Q: What is the starting design, and how does it sit on its target?

A: It is an antibody Fv against a bacterial RNA-binding protein, or possibly one domain of it, and the prediction cannot place it reliably. All structures and outcomes here are computed, not measured.

Q: Take these sequences, numbered sequentially along each chain.

Target: MCQMNVVLKKNGGQEKIMENVTHLEVTGEGVLVSTFFEDPKLVKSAWVKSIDFLGGTVTLNKKAADNG

Starting design: VH: QVQLVQSGAEVKKPGASVKVSCKASGYTIKYATINWMRQAPGQGLEWMGWILFENGETTYADKFQGRVTFTLDTSISTAYMELSRLRSDDTAVYYCARSYPWQLGRVKYWGQGTLVTVSS VL: DVVMTQSPLSLPVTLGQPASISCRSSQSLLSSYGLNVLHWYLQKPGQSPQLLIYLASNRASGVPDRFSGSGSGTDFTLKISRVEAEDVGVYYCMQTLQDPFTFGQGTKLEIK

Predicted structure:
């Protein structure tokens, strides 16, 4: 079963968003992530920076203007 | 709290139509599917179909095909179920319920139900 | 259509005793993902159904651990280790593997 950890890249580190993610959807509002069982979470104003398939990690960035 | 709030009870005559509303809360509703079920008095549950909030895509159970229509008003996060050519055996409590497409039809959140009585 | 058959349809139980409800499907509910797409609901008197168990064996958030689900393929069981007064109601199994989604007939659990 392919399950990914999703993190959000920030200055000085990372924030863990969700573990065991089985559904990731890029939307106009950001990135929607969900496990197979739990309610989805929308990471607003985020975009997918990288996917590490061997390490099982998706790294998100936020748009700078939304931090303003 | 995640909530689905349905419109009030209705009394209809045979041959009429009824439209039940289901207002949803929460910002992930635009990715959700609204399922419709019904339950005749003293009877079990019956699935009628679903509608996807994102694009209005629908699936209707064959038994209701041609008589039921699901619609949306996304500006107020509301789904509607309209059942036409009502018969006395359509008397039931009608439920809306929220699921997400990737979770295999797992339905967690149900509305409070709307009693529709069809009598002459 | 996948036919879901529950037994018993009426289940009187003494407070504090175990209860067991069977659900059988006319076709296998094992998905290509290896998951059994079968859910259990409780409808308390005068209320909407509430999710107890999803995908055969997973307890929904907030559901007491006295509830458990098991089974695979076509035969599924819901167990209550010690029945409490708030467990009264009608229990339904539901499959969502195939259209139309279908429910069992319901099992009415009563105290005494």
């Amino acid at each position: 079963m392919c399950q990914m950890n999703v993190v959000l890249k920030k200055n000085g580190g990372q924030e863990k968003i969700m573990e065991n993610v089985t559904h990731l959807e890029v939307t106009g509002e950001g990135v929607l992530v969900s496990t197979f069982f739990e309610d989805p979470k929308l990471v607003k104003s985020a975009w997918v920076k990288s996917i590490d398939f061997l390490g099982g990690t998706v790294t998100l960035n936020k748009k700078a203007a939304d931090n303003g | 709290q995640v909530q689905l709030v349905q419109s009030g009870a209705e009394v209809k005559k045979p041959g009429a139509s009824v439209k039940v509303s289901c207002k949803a809360s929460g910002y992930t509703i635009k990715y959700a599917t609204i399922n419709w079920m019904r339950q005749a008095p003293g009877q079990g549950l019956e699935w009628m179909g679903w509608i996807l909030f994102e694009n209005g895509e629908t699936t209707y159970a064959d038994k209701f095909q041609g008589r039921v229509t699901f619609t949306l008003d996304t500006s107020i996060s509301t789904a509607y179920m309209e059942l036409s050519r009502l018969r006395s055996d359509d008397t039931a409590v009608y439920y809306c319920a929220r699921s997400y497409p990737w979770q295999l039809g797992r339905v967690k959140y149900w509305g409070q139900g709307t009693l529709v009585t069809v009598s002459s | 259509d996948v036919v879901m058959t529950q037994s018993p349809l009426s289940l009187p139980v003494t407070l504090g005793q175990p209860a067991s409800i069977s659900c059988r499907s006319s076709q296998s509910l094992l998905s290509s993902y290896g998951l059994n797409v079968l859910h259990w609901y409780l409808q308390k008197p005068g209320q909407s159904p509430q999710l107890l168990i999803y995908l055969a064996s997973n307890r929904a958030s907030g559901v007491p651990d006295r509830f458990s689900g098991s089974g695979s393929g076509t035969d599924f069981t819901l167990k209550i280790s010690r029945v409490e007064a708030e467990d009264v109601g009608v229990y339904y199994c539901m499959q969502t593997l195939q259209d139309p989604f279908t429910f069992g007939q319901g099992t009415k659990l009563e105290i005494k």

What happens with VH Y27T in CDR-H1 plus the framework mutation VL Y54F?

A: The design scores about level with the start, which remains the parent sequence. VL Phe54 rests against target Phe37, while VH Thr27 finds no lasting contact.

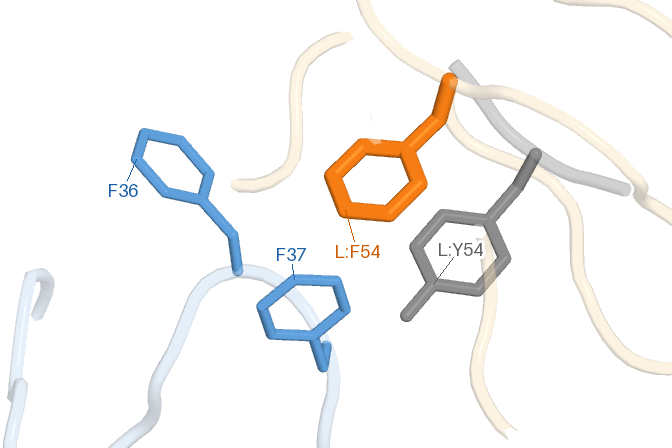
VL Y54F near target Phe36 and Phe37, with the old side chain gray, the new one orange and target residues blue. Throughout, dashed lines are the polar contacts of just the one model drawn; the text follows the consensus of the predictions, so the two can differ.

Q: What about VH T28L, E54R and L104F, one in each VH CDR?

A: This design comes out ahead in the prediction and becomes the parent sequence. VH Leu28 lies against target Pro40, Lys41 and Leu42, and VH Phe104 meets target Phe36. VH Arg54 forms a salt bridge with target Glu25, which the old glutamate might have repelled. Each is a plausible help, but their effects cannot be separated.

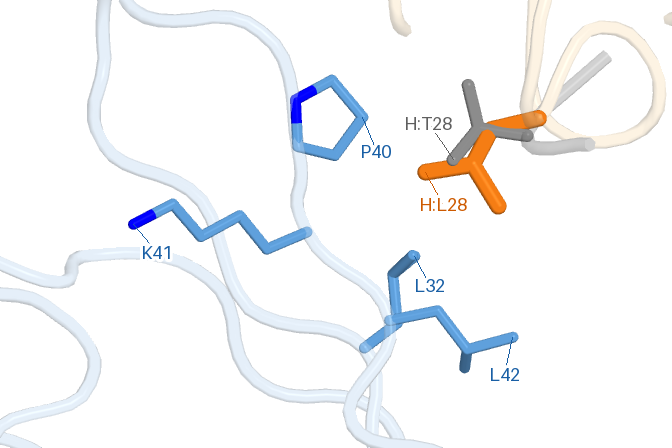
VH T28L beside target Pro40, Lys41 and Leu42.

Q: And VH Y27I and Y100V with VL L35D?

A: The combination is computed to be unfavorable and is dropped. In the parent sequence, VH Tyr27 grazes target Leu42, VH Tyr100 covers target Pro40, and VL Leu35 touches target Phe36. The mutated Fv has no dependable placement. Aspartate would be a poor neighbor for phenylalanine, though any of the mutations could be responsible.

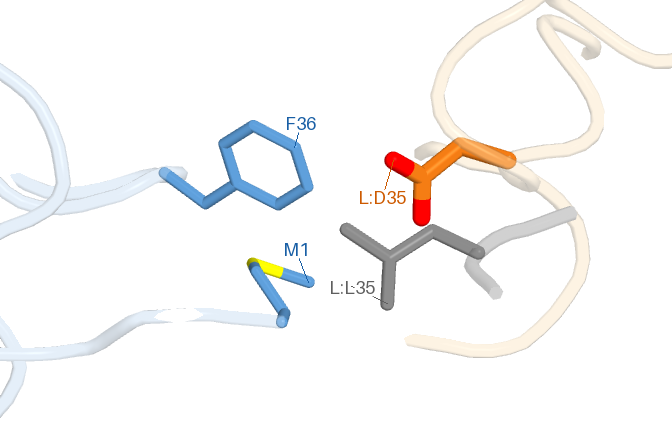
VL L35D with target Met1 and Phe36.

Q: How does VH W102Y in CDR-H3 fare?

A: It makes little predicted difference, so the parent sequence stays. Tryptophan contacts target His23, Leu32, Ser34 and Pro40, hydrogen-bonding to the serine; tyrosine keeps only the histidine contact. Gains elsewhere, including a hydrogen bond from VH Tyr31 to target Thr27, may compensate.

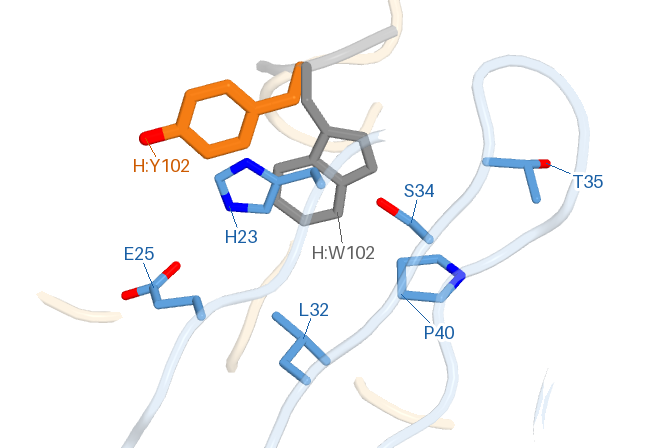
VH W102Y among target His23, Leu32, Ser34 and Pro40.

Q: Suppose VH W102Y comes with VL Y54R?

A: The pair scores above the parent sequence, and both are kept. VH Tyr102 again touches only target His23. VL Arg54 preserves the old tyrosine's packing against target Phe37 and adds a hydrogen bond to its backbone. Since VH W102Y alone is neutral, the arginine probably supplies the gain.

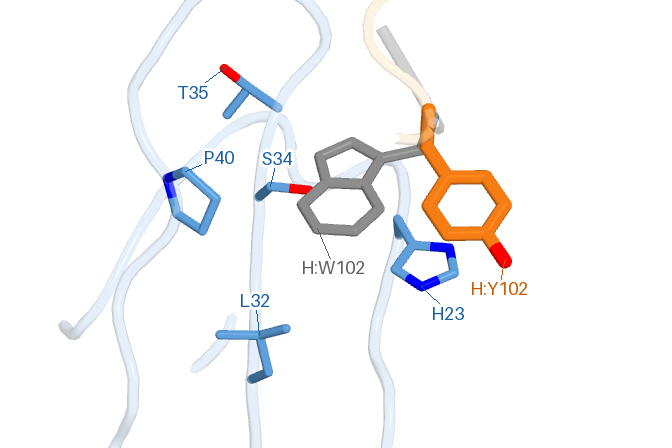
VH W102Y facing target His23 and Ser34.

Q: What does shortening the neighboring side chain with VH Q103N do?

A: The design is expected to be a stronger binder and is carried forward. Asparagine stays against target Phe36 but gives up glutamine's hydrogen bonds to the backbone of target Thr35 and Glu38. Meanwhile VH Tyr102 gains contact with target Leu32, Ser34 and Pro40, so the shorter amide may let that ring settle.

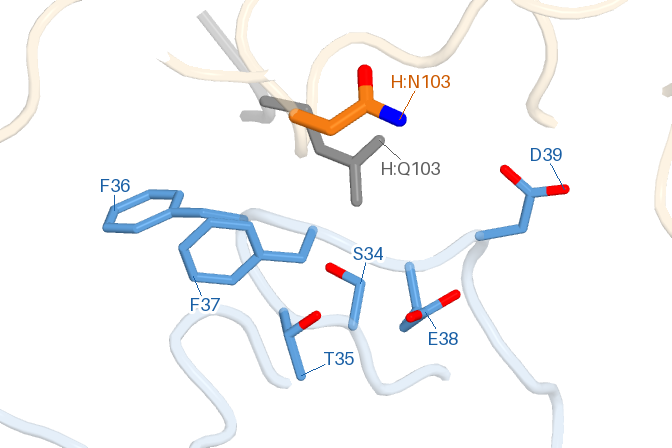
VH Q103N alongside target Thr35, Phe36 and Glu38.

Q: What of VH Y27E, L28Y, K30G and R106I together?

A: They come out far behind in the prediction and are discarded. VH Tyr28 keeps leucine's partners, but VH Glu27 loses hold of target Lys41 and Leu42. The salt bridge from VH Lys30 to target Glu29 disappears, as do the hydrogen bonds from VH Arg106 to the backbone of target Phe36 and Phe37. Removing positive charge near this acidic surface probably contributes.

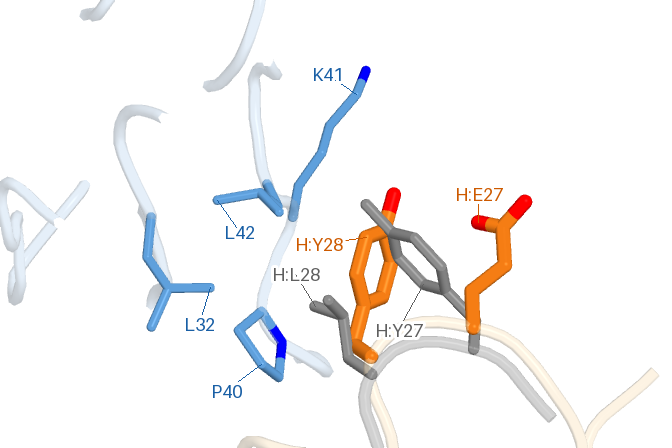
VH L28Y and Y27E near target Pro40, Lys41 and Leu42.

Q: And VH Y100L alone, in CDR-H3?

A: It scores below the parent sequence, so tyrosine stays. Leucine still reaches target Asp39 and Pro40, but VH Tyr102 slips off target Leu32 and Ser34, and VH Leu28 off target Lys41. Despite new contacts elsewhere, this suggests the ring helps position the surrounding interface.

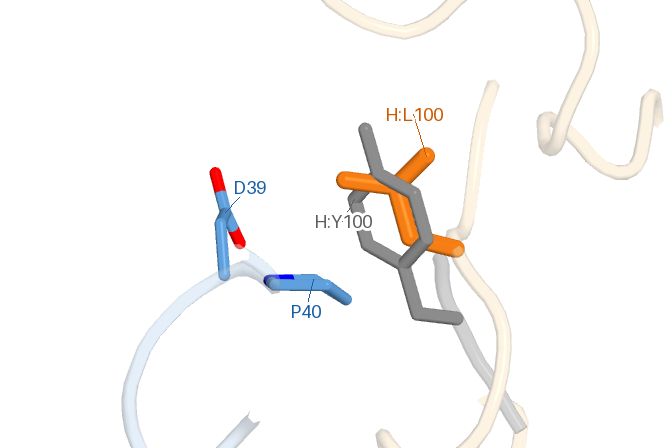
VH Y100L beside target Asp39 and Pro40.

Q: How about VH R54Y with VH Y100N?

A: This design is expected to be a weaker binder and is set aside. VH Tyr54 cannot replace the salt bridge to target Glu25, and VH Asn100 retains target Pro40 but not Asp39. A salt bridge between VL Arg54 and target Glu38 also goes.

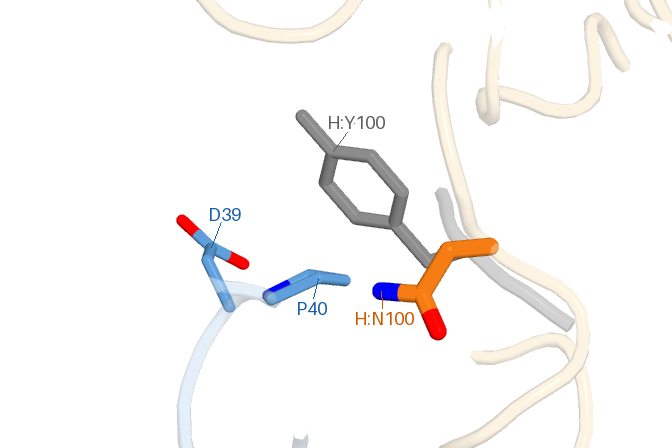
VH Y100N with target Asp39 and Pro40.

Q: What if VH N103G removes that side chain?

A: The mutation is computed to be unfavorable, and asparagine is retained. Glycine only brushes target Phe36, and VH Tyr102 loses target Leu32, Ser34 and Pro40. A more flexible loop may support the tyrosine less well.

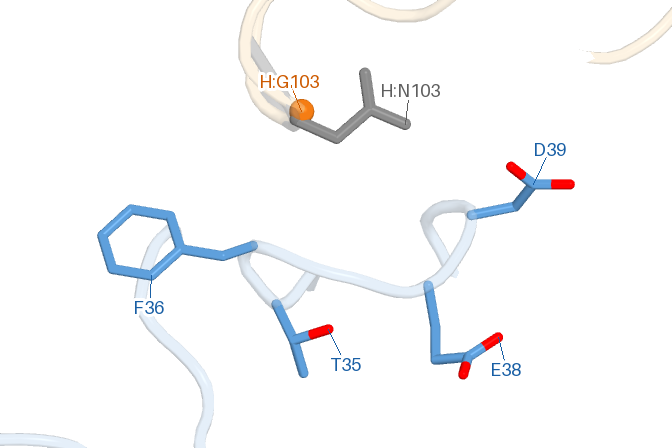
VH N103G near target Thr35 and Phe36.

Q: What does VL L35Y do in CDR-L1?

A: It roughly ties in the prediction and is not adopted. Leucine contacts target Phe36, while tyrosine also reaches target Met1 and Phe37. The wider contact brings no evident benefit.

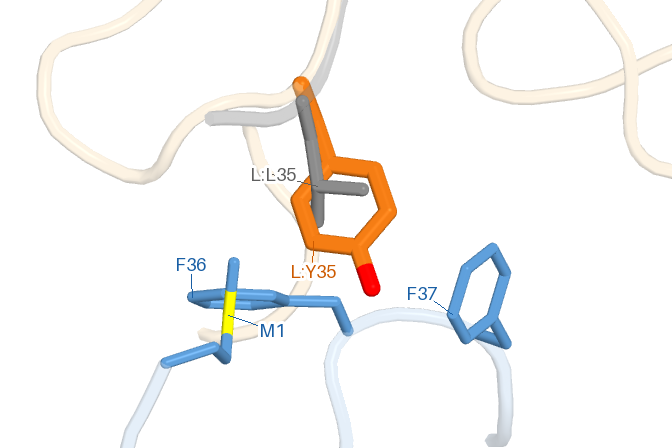
VL L35Y among target Met1, Phe36 and Phe37.

Q: And VH V107P in CDR-H3?

A: Proline comes out ahead in the prediction and joins the parent sequence. Neither residue makes steady contact with the target, but neighboring VH Lys108 gains a salt bridge to target Asp39. Proline restricts the backbone, which may orient that lysine.

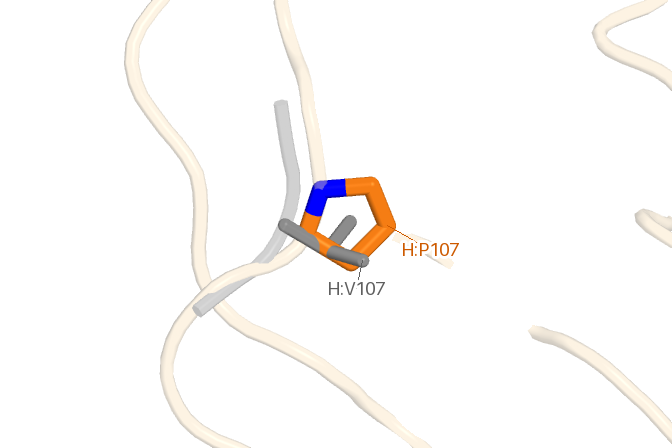
VH V107P, with no target residue close enough to draw.

Q: How does VH Y102L compare?

A: It scores below the parent sequence and is left out. Leucine keeps target His23 and Ser34 but misses Leu32 and Pro40. Although VH Asn103 gains backbone hydrogen bonds, a broad aromatic ring seems to suit this patch better.

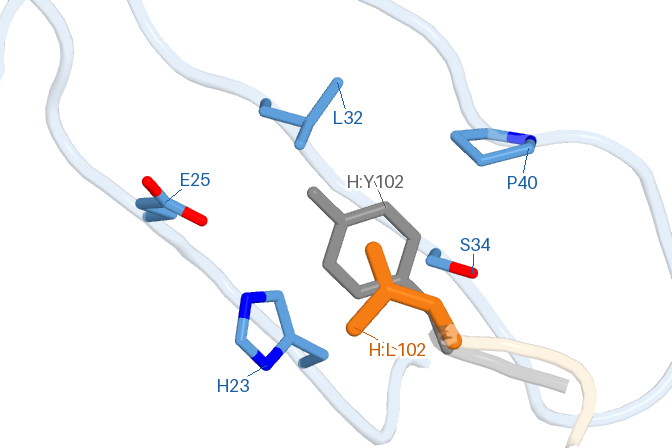
VH Y102L facing target His23, Leu32, Ser34 and Pro40.

Q: What about VH Y27Q, I29V and L52K with VL D99E?

A: The set is computed to be favorable, giving a new parent sequence. None of the new residues touches the target consistently, and the contacts of VH Tyr27 with target Lys41 and Leu42 are lost. VH Asn103 gains a hydrogen bond to the backbone of target Glu38, but the contacts leave the result largely unexplained.

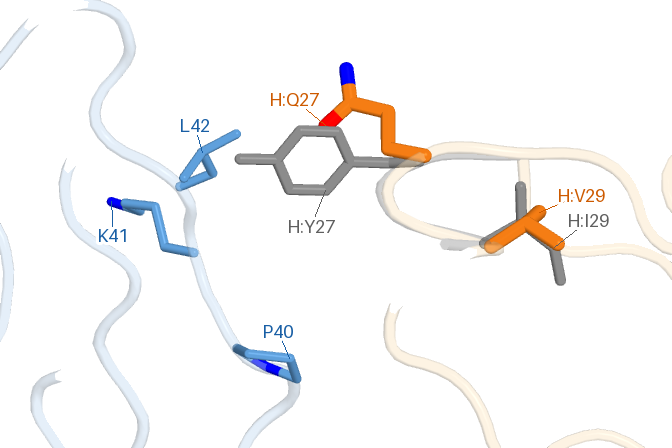
VH Y27Q and I29V near target Pro40, Lys41 and Leu42.

Q: And VH L28H with VH Y109A?

A: That design falls behind in the prediction and is not kept. VH His28 holds target Leu42 but loses Pro40 and Lys41. VH Ala109 gives up tyrosine's packing and hydrogen bond with target Asp39. Either loss could matter.

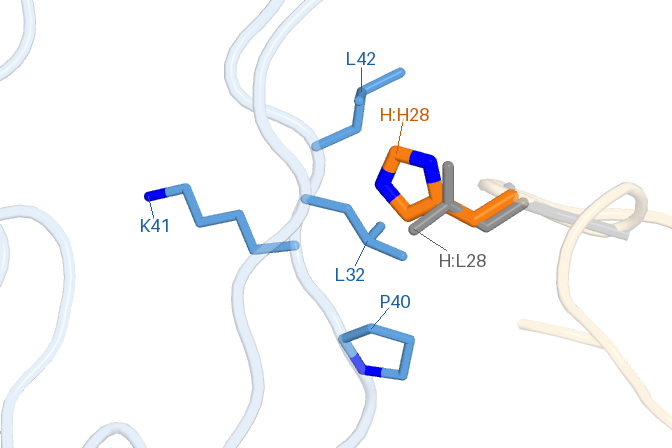
VH L28H beside target Pro40, Lys41 and Leu42.

Q: Which design is best overall?

A: The one carrying VH Y27Q, T28L, I29V, L52K, E54R, W102Y, Q103N, L104F and V107P, with VL Y54R and D99E. It scores far above the start and has a confidently predicted interface.

Its sequence is: VH: QVQLVQSGAEVKKPGASVKVSCKASGQLVKYATINWMRQAPGQGLEWMGWIKFRNGETTYADKFQGRVTFTLDTSISTAYMELSRLRSDDTAVYYCARSYPYNFGRPKYWGQGTLVTVSS VL: DVVMTQSPLSLPVTLGQPASISCRSSQSLLSSYGLNVLHWYLQKPGQSPQLLIRLASNRASGVPDRFSGSGSGTDFTLKISRVEAEDVGVYYCMQTLQEPFTFGQGTKLEIK

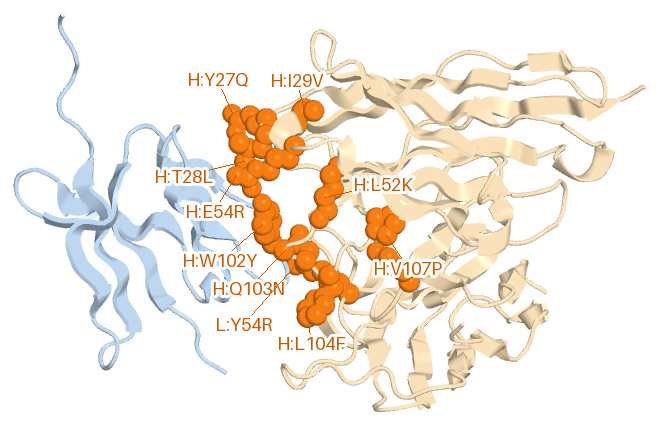
The whole final complex, target pale blue and binder pale orange, with side chains that differ from the start as orange spheres.

Q: So what does this target want from a binder?

A: The predictions favor nonpolar packing around target Phe36 and Phe37, supplied by VH Phe104 and VL Tyr33, Leu35 and Leu55. They also favor hydrogen bonds to that loop's backbone, from VH Asn103, VH Arg106 and VL Arg54. Around target Pro40, the preferred side chains are VH Leu28 and aromatic rings at VH 100 and 102, while VH Pro107 probably helps shape CDR-H3.

Positive charges meet the target's acids: VH Arg54 pairs with target Glu25, VH Lys30 with target Glu29, VL Arg54 with target Glu38, and VH Lys108 with target Asp39, which VH Tyr109 also contacts.

The predictions argue against leucine at VH 100 or 102 and glycine at VH 103. Less certainly, because the mutations come in groups, they disfavor removing the basic residues at VH 30, 54 and 106, trimming VH Tyr109, or placing an acid beside target Phe36.